A nanobody against a dinitrogenase iron-molybdenum cofactor protein

The target is a dinitrogenase iron-molybdenum cofactor protein from Eubacteriales: MKVAVPSEGSNICTHFGHCESFTIAEVEDGKVLNKKVLDAPPHEPGLLPRLLAGEGVNVVIAGGMGSRAQDLFAQQNIKVISGASGPIDDALVAFIKGILKTGPNVCDH

Our starting binder is a nanobody of 114 residues: QVQLVETGGGLVQPGGSLRLSCTASGFTFSIKFMTWYRQAPGKQRELVAVIDNDGDWTNYTDSVRGRFTISRDNTKNMVYLQMNSLKPEDTAVYYCNVIAPSSWGQGTQVTVSS

Backbone model:
Amino acid sequence: MKVAVPSEGSNICTHFGHCESFTIAEVEDGKVLNKKVLDAPPHEPGLLPRLLAGEGVNVVIAGGMGSRAQDLFAQQNIKVISGASGPIDDALVAFIKGILKTGPNVCDH
Amino acid sequence: QVQLVETGGGLVQPGGSLRLSCTASGFTFSIKFMTWYRQAPGKQRELVAVIDNDGDWTNYTDSVRGRFTISRDNTKNMVYLQMNSLKPEDTAVYYCNVIAPSSWGQGTQVTVSS
């Protein structure tokens, strides 16, 4: 399945609305198989969720995300895991293992 | 040792239904996302459906949306795929899967033909 991470260099972007890019990773067989980086699209309501859905993304791992943005992802059937931080590759490995740490207000517990 | 055992495949006419079952063992099932994949002859394995650890969120590939339903029972370590309105294009071997630890079962054959 495919996971997207809002990115600032090699780290999870802390401010969803100002991210440089999105890293899309295919995860299978305990591994990150394919990574690609997409430049952040224009700031237009619902555009990014639709683009990521078109890429076949199922999950977004983000640092912080406002409730309006989370609703737009939910409309595309994309699960948001918010409150993540640090290196993108560490978050992907933690997600694969089912041990991804998140902030206290994440809805995935 | 991780094991995934798929059952419930068979031969069915177009418009028919099947319910696939997957029994999982050898890992902590209740903390893992589970998936169904399928592989038609001469094709790459493709994602069909995904379900989160609690079963509160699901998603599907576009070609099965509205026809297939993924579900899970964490008390039995089982994941299911209810397949309705089956089409010849759904003919494939179906596999349940967990991203890690890496393991693939034998799959279960679904054949949709008149």
């Amino acid at each position: 399945m495919k996971v997207a991470v809002p990115s600032e260099g090699s780290n999870i972007c802390t401010h969803f609305g100002h991210c440089e890019s999105f890293t899309i990773a295919e995860v299978e067989d305990g591994k990150v198989l394919n990574k690609k980086v997409l430049d952040a699209p224009p700031h237009e309501p619902g555009l990014l969720p639709r683009l990521l859905a078109g890429e076949g993304v199922n999950v977004v791992i983000a640092g912080g995300m406002g409730s309006r943005a989370q609703d737009l992802f939910a409309q595309q059937n994309i699960k948001v895991i918010s409150g993540a931080s640090g290196p993108i590759d560490d978050a992907l490995v933690a997600f694969i293992k089912g041990i991804l740490k998140t902030g206290p207000n994440v809805c995935d517990h | 040792q991780v094991q995934l055992v798929e059952t419930g495949g068979g031969l069915v006419q177009p418009g028919g239904s099947l319910r696939l079952s997957c029994t999982a063992s050898g890992f902590t099932f209740s903390i893992k996302f589970m998936t169904w994949y399928r592989q038609a002859p001469g094709k790459q394995r493709e994602l069909v459906a995904v379900i989160d650890n609690d079963g509160d969120w699901t998603n599907y590939t576009d070609s099965v949306r509205g026809r297939f339903t993924i579900s899970r029972d964490n008390t039995k370590n089982m994941v299911y795929l209810q397949m309705n309105s089956l089409k010849p294009e759904d003919t494939a071997v179906y596999y349940c899967n967990v991203i890690a630890p890496s393991s693939w079962g034998q799959g279960t054959q679904v054949t949709v033909s008149s």

The site on the target brings together Met1, the stretch from Val27 to Gly30, a loop-and-strand patch around Asn58, Asn77 and Lys79, and the helical residues Phe95 to Lys97. Numbering runs sequentially along each chain, without an antibody scheme. Every structure and binding change here is computed rather than measured. We compare each mutant with the parent sequence, meaning the best design so far.

We begin with p.Phe33Gln in the binder's CDR1: predicted binding worsens sharply. The phenylalanine lies against target Met1, Lys79 and Phe95, whereas the mutant cannot be placed reliably. A polar amide probably suits this greasy patch poorly.

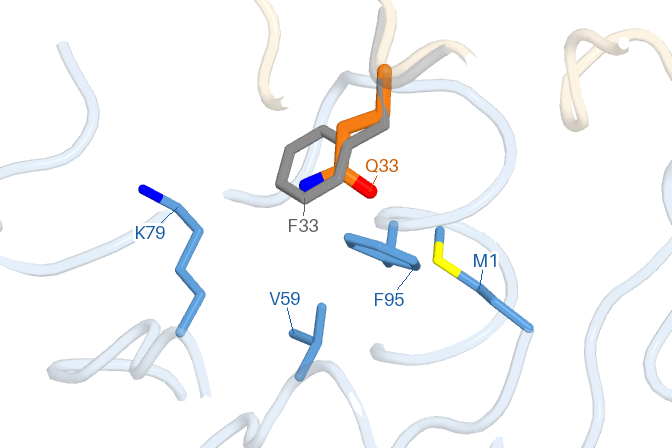
Here p.Phe33Gln is laid onto the parent's pose, with the old side chain gray, the new one orange, and target Met1, Lys79 and Phe95 blue. These views use one predicted model apiece and draw its polar contacts as dashes; the text follows the consensus of the predictions, so the two can differ.

Next we examine p.Ser102Phe in CDR3. Modelled binding is diminished by it. Serine touches and hydrogen-bonds to target Asp29, while phenylalanine yields no dependable pose. A bulky ring without a hydroxyl seems a poor neighbour for that carboxylate.

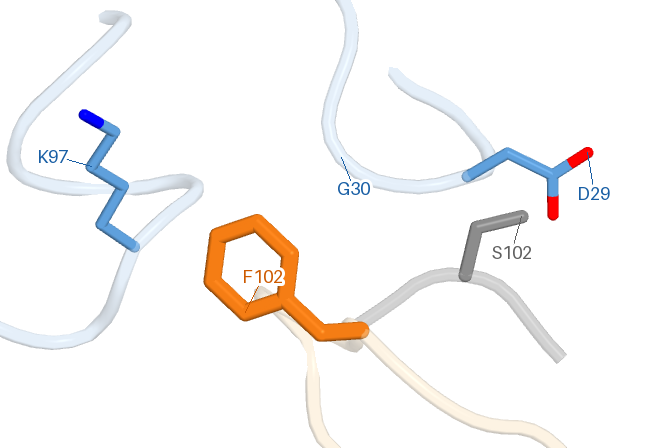
We see p.Ser102Phe beside target Asp29, Gly30 and Lys97.

The CDR2 replacement p.Asp52Trp is worth a look, because it impairs predicted binding. Aspartate forms a salt bridge with target Lys79. The mutant's placement is uncertain, but tryptophan has no charge to offer that lysine.

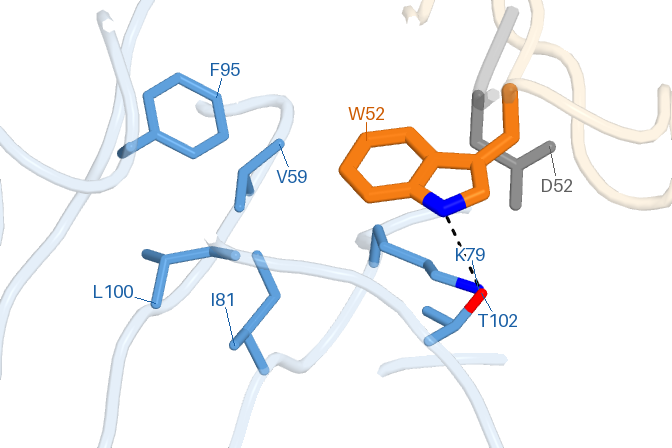
This is p.Asp52Trp near target Lys79, Ile81 and Phe95.

The computed binding verdict on p.Trp57Asn, also in CDR2: much worsened. Tryptophan spreads over target Asn58, Asn77, Ile78 and Lys79 and hydrogen-bonds to the Asn77 backbone. No convincing complex emerges with asparagine, which is presumably too small to cover that surface.

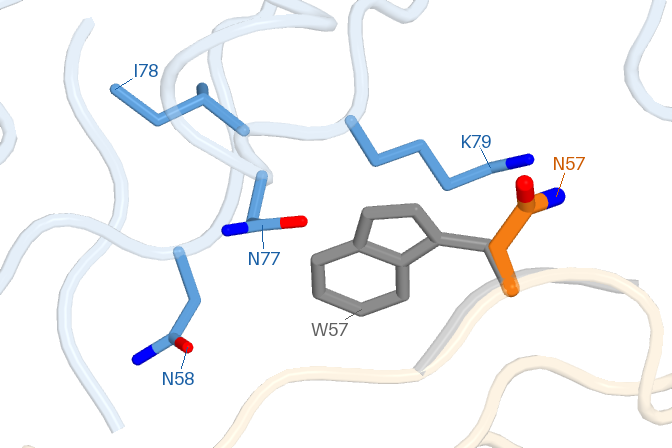
Laid onto the parent's pose, p.Trp57Asn appears with target Asn58, Asn77, Ile78 and Lys79.

We turn to p.Lys32Ala in CDR1: predicted binding worsens. Lysine donates a hydrogen bond to the backbone of target Lys97. Alanine's methyl group cannot, which may be why this mutant has no well-defined pose.

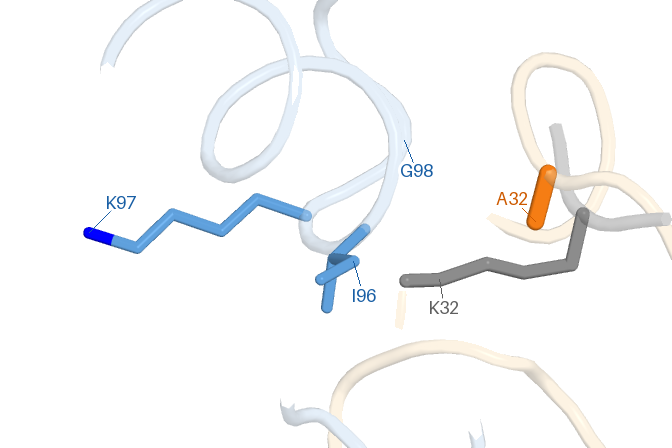
We see p.Lys32Ala beside target Ile96, Lys97 and Gly98.

Here we examine p.Lys32Trp. Expected binding is diminished, and the docking is uncertain. Tryptophan has a hydrogen-bond donor, but its rigid ring may not present it to the target's Lys97 backbone as flexible lysine does.

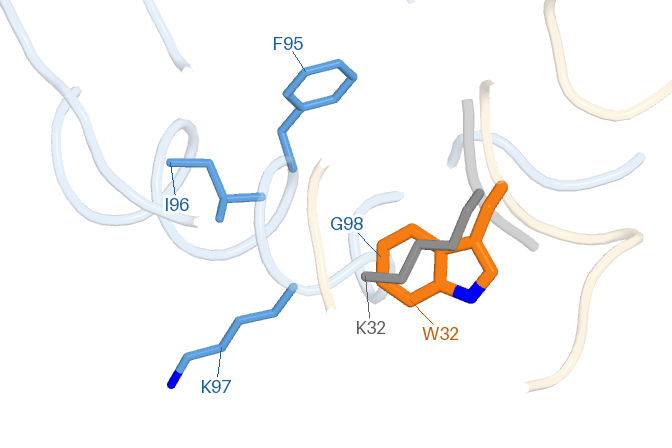
This is p.Lys32Trp with target Phe95 to Gly98.

In CDR2, p.Asn59Leu deserves a look, because it severely impairs modelled binding. Asparagine rests on target Asn77 and hydrogen-bonds to its backbone. Leucine is similar in size yet gives no trustworthy pose, suggesting that the polar amide matters.

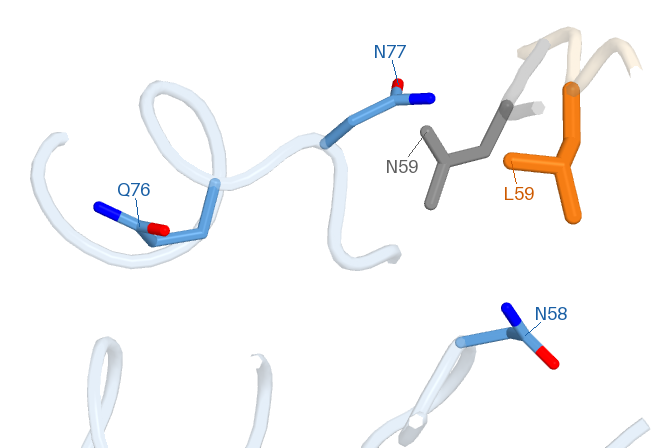
Target Asn58, Gln76 and Asn77 accompany p.Asn59Leu.

The predicted binding verdict on p.Ile99Arg in CDR3: about steady. Isoleucine nestles against target Met1 and Ile96, and its backbone hydrogen-bonds to that of Gly30. The mutant docks differently, with arginine bonding to the backbone of target Cys19, so the tie does not show that arginine fits the original site. The starting design remains the parent sequence.

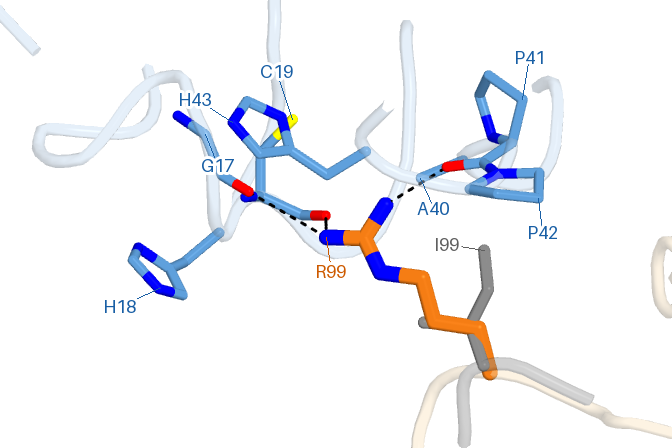
With the old binder laid onto the new pose, p.Ile99Arg appears near target Gly17 to Cys19 and Ala40 to His43.

Now comes p.Pro101Val in CDR3: predicted binding improves. Proline makes no consistent contact, and valine only grazes target Asp29 and Gly30. Elsewhere, binder Lys32 now leans on target Lys97, and binder Ile99 on target Phe95. Binder Trp57 loses touch with target Ile78, and binder Ser102 loses its hydrogen bond to target Asp29. Removing proline's backbone constraint may let the loop settle differently, though this mixed exchange does not establish the cause. This mutant becomes the parent sequence.

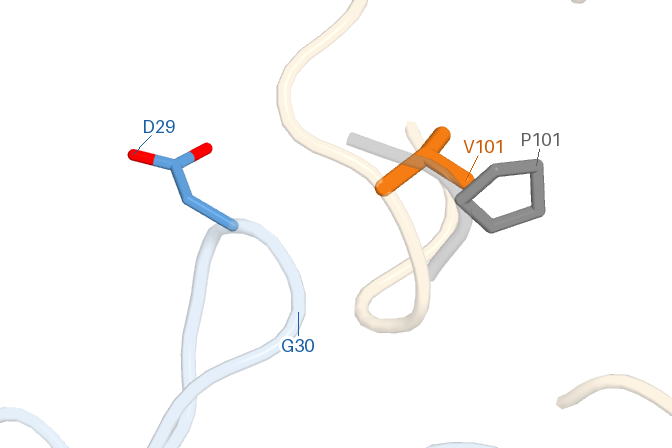
We see p.Pro101Val beside target Asp29 and Gly30.

On that background we examine p.Asn59Thr. Computed binding is greatly diminished, and no reliable pose is found. Threonine is polar, but shorter and branched, and may not reach the target's Asn77 backbone as asparagine does. Taken with leucine, it suggests that both reach and hydrogen bonding count.

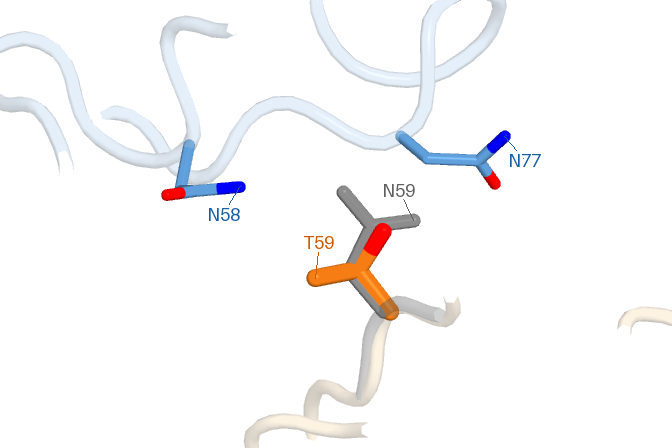
This is p.Asn59Thr near target Asn58 and Asn77.

The replacement p.Lys32Gln is worth a look, because it greatly improves predicted binding. Glutamine keeps the hydrogen bond to the backbone of target Lys97, while giving up lysine's packing against that residue. The contacts alone do not explain the gain. Perhaps it helps to shed a positive charge beside a target lysine, provided a flexible donor remains, which neither alanine nor tryptophan supplies. The parent sequence now carries both Gln32 and Val101.

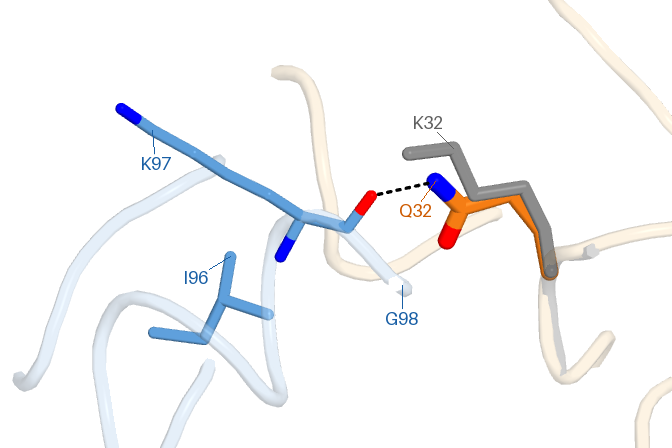
Target Ile96, Lys97 and Gly98 accompany p.Lys32Gln.

The modelled binding verdict on p.Phe33His: much worsened. In the current parent sequence, phenylalanine presses against target Lys79 and Phe95, whereas histidine contacts Met1 and Phe95. A smaller, more polar ring is apparently not enough. As with glutamine at this position, we infer a preference for hydrophobic bulk.

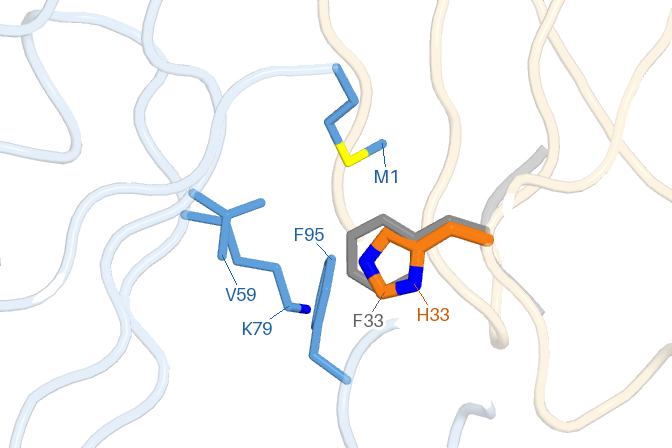
We see p.Phe33His among target Met1, Val59, Lys79 and Phe95.

Consider next p.Asp52Val: predicted binding falls steeply. Aspartate both lies against target Lys79 and pairs with its charge. Valine leaves the complex poorly defined, plausibly because a nonpolar branch cannot replace the salt bridge.

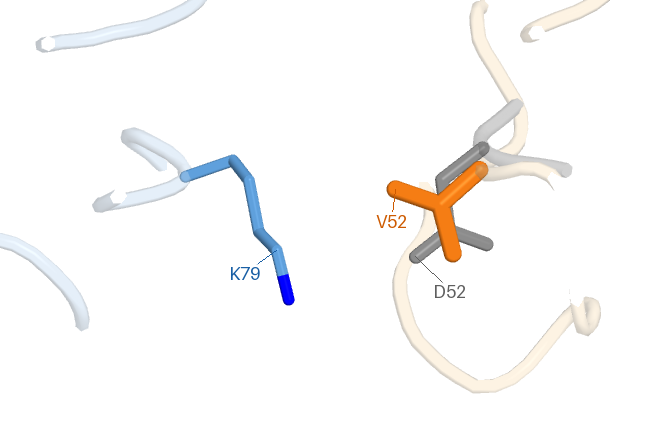
This is p.Asp52Val beside target Lys79.

Here we examine p.Trp57Val. Expected binding is strongly diminished. Tryptophan covers target Asn58, Asn77 and Lys79 and bonds to the Asn77 backbone, while the valine mutant cannot be positioned with confidence. Hydrophobic character without the ring's breadth or its donor appears insufficient.

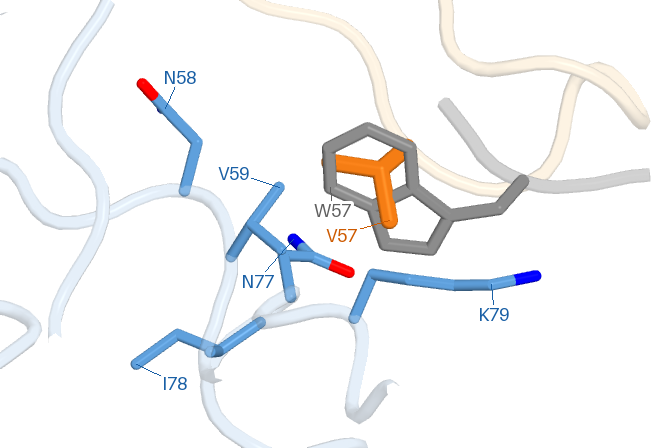
Target Asn58, Asn77, Ile78 and Lys79 accompany p.Trp57Val.

At the same position, p.Trp57Glu merits a look, because it severely impairs computed binding. Glutamate could in principle pair with target Lys79, but no credible pose emerges. It probably cannot make up for the indole's flat surface and its hydrogen bond to the target's Asn77 backbone.

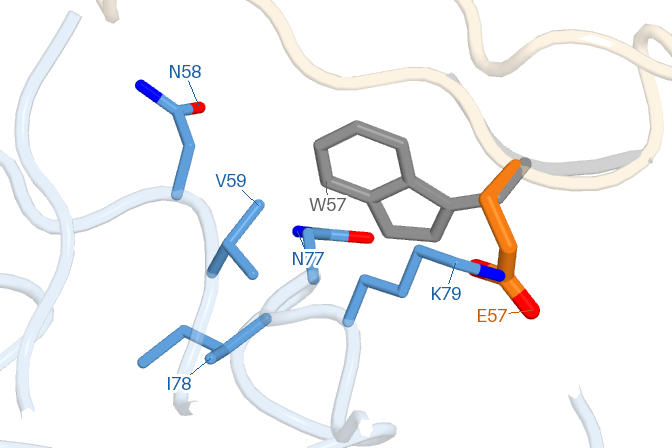
Laid onto the parent's pose, p.Trp57Glu appears with target Asn58, Asn77 and Lys79.

The predicted binding verdict on p.Trp57Tyr: much worsened. Tyrosine hydrogen-bonds to the backbones of target Asn58 and Asn77 and lies against Asn77, Ile78 and Lys79, while binder Leu47 gains contact with target Met1. Tryptophan's packing against Asn58 is gone, but the contacts do not readily explain so large a drop. A plausible set of interactions can still accompany a poorer prediction.

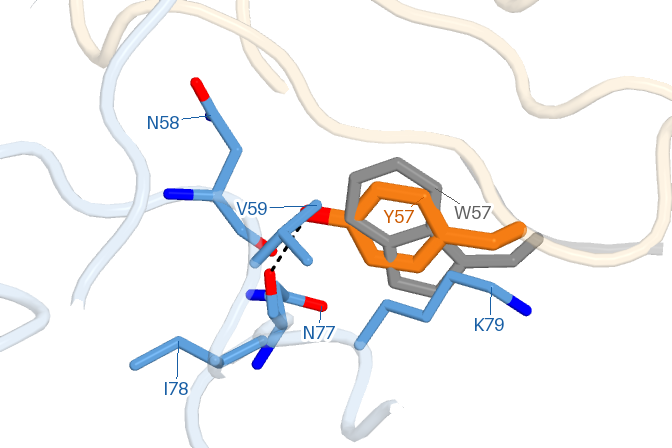
We see p.Trp57Tyr with target Asn58, Asn77, Ile78 and Lys79.

We turn to p.Ile99Val: modelled binding roughly holds. Valine keeps the contact with target Met1 and the backbone bond to Gly30, and trades Phe95 and Ile96 for Val27. Target Ile96 picks up packing from binder Ala100 and a hydrogen bond to its backbone from binder Gln32. Binder Leu47 meets target Met1, while binder Asp52 loses its packing against target Lys79. These shifts may cancel out, and the parent sequence keeps isoleucine.

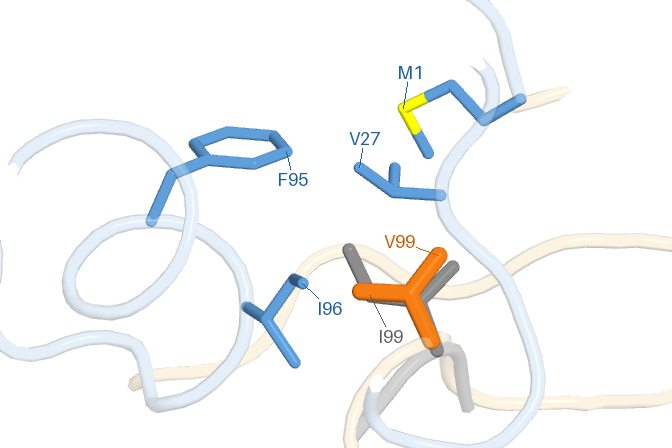
This is p.Ile99Val among target Met1, Val27, Phe95 and Ile96.

Here we examine p.Asp52Asn. Predicted binding is diminished by it. Asparagine has nearly aspartate's shape but no charge, and the salt bridge to target Lys79 gives way to a glancing contact. Binder Phe33 also loses its hold on that lysine. Together with tryptophan and valine, this points to the negative charge as the useful feature.

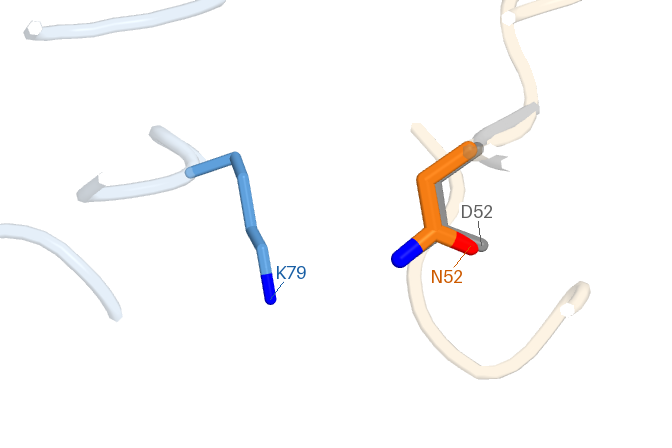
We see p.Asp52Asn beside target Lys79.

The best design overall carries p.Lys32Gln and p.Pro101Val. It has a confidently modelled interface and is predicted to bind far better than the start. Its sequence is: QVQLVETGGGLVQPGGSLRLSCTASGFTFSIQFMTWYRQAPGKQRELVAVIDNDGDWTNYTDSVRGRFTISRDNTKNMVYLQMNSLKPEDTAVYYCNVIAVSSWGQGTQVTVSS

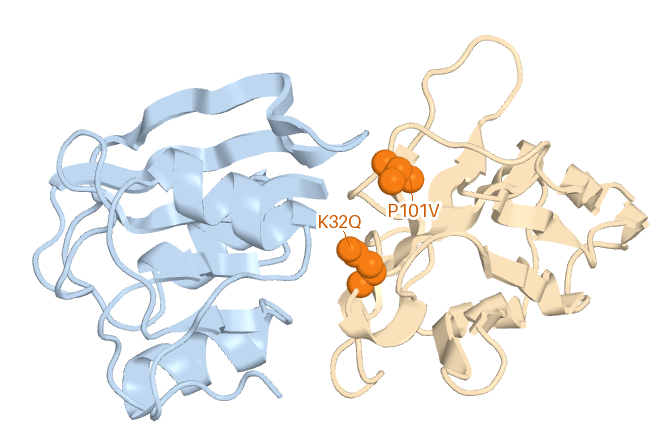
The whole final complex shows the target in pale blue and the binder in pale orange, with binder side chains Gln32 and Val101 as orange spheres.

So what does this target want from a binder? Around its Lys79, the predictions favor a hydrophobic ring at binder position 33, which also reaches target Phe95, and a negative charge at binder position 52. Against target Asn58 and Asn77, they favor the broad indole of binder Trp57 and the amide of binder Asn59, both bonding to the Asn77 backbone. At binder position 32, they prefer glutamine, a neutral, flexible donor to the backbone of target Lys97.

In the binder's CDR3, the predictions accept isoleucine or valine at 99 against target Met1, prefer valine to proline at 101, and favor small serine over phenylalanine at 102. Framework Tyr37 and Trp104 hydrogen-bond to target Met1 and Asp29 respectively, though no mutant tests them. What the predictions discourage in the binder is making 33 polar, removing the charge at 52, shrinking 57 even to tyrosine, giving up the amide at 59, or putting alanine or tryptophan at 32.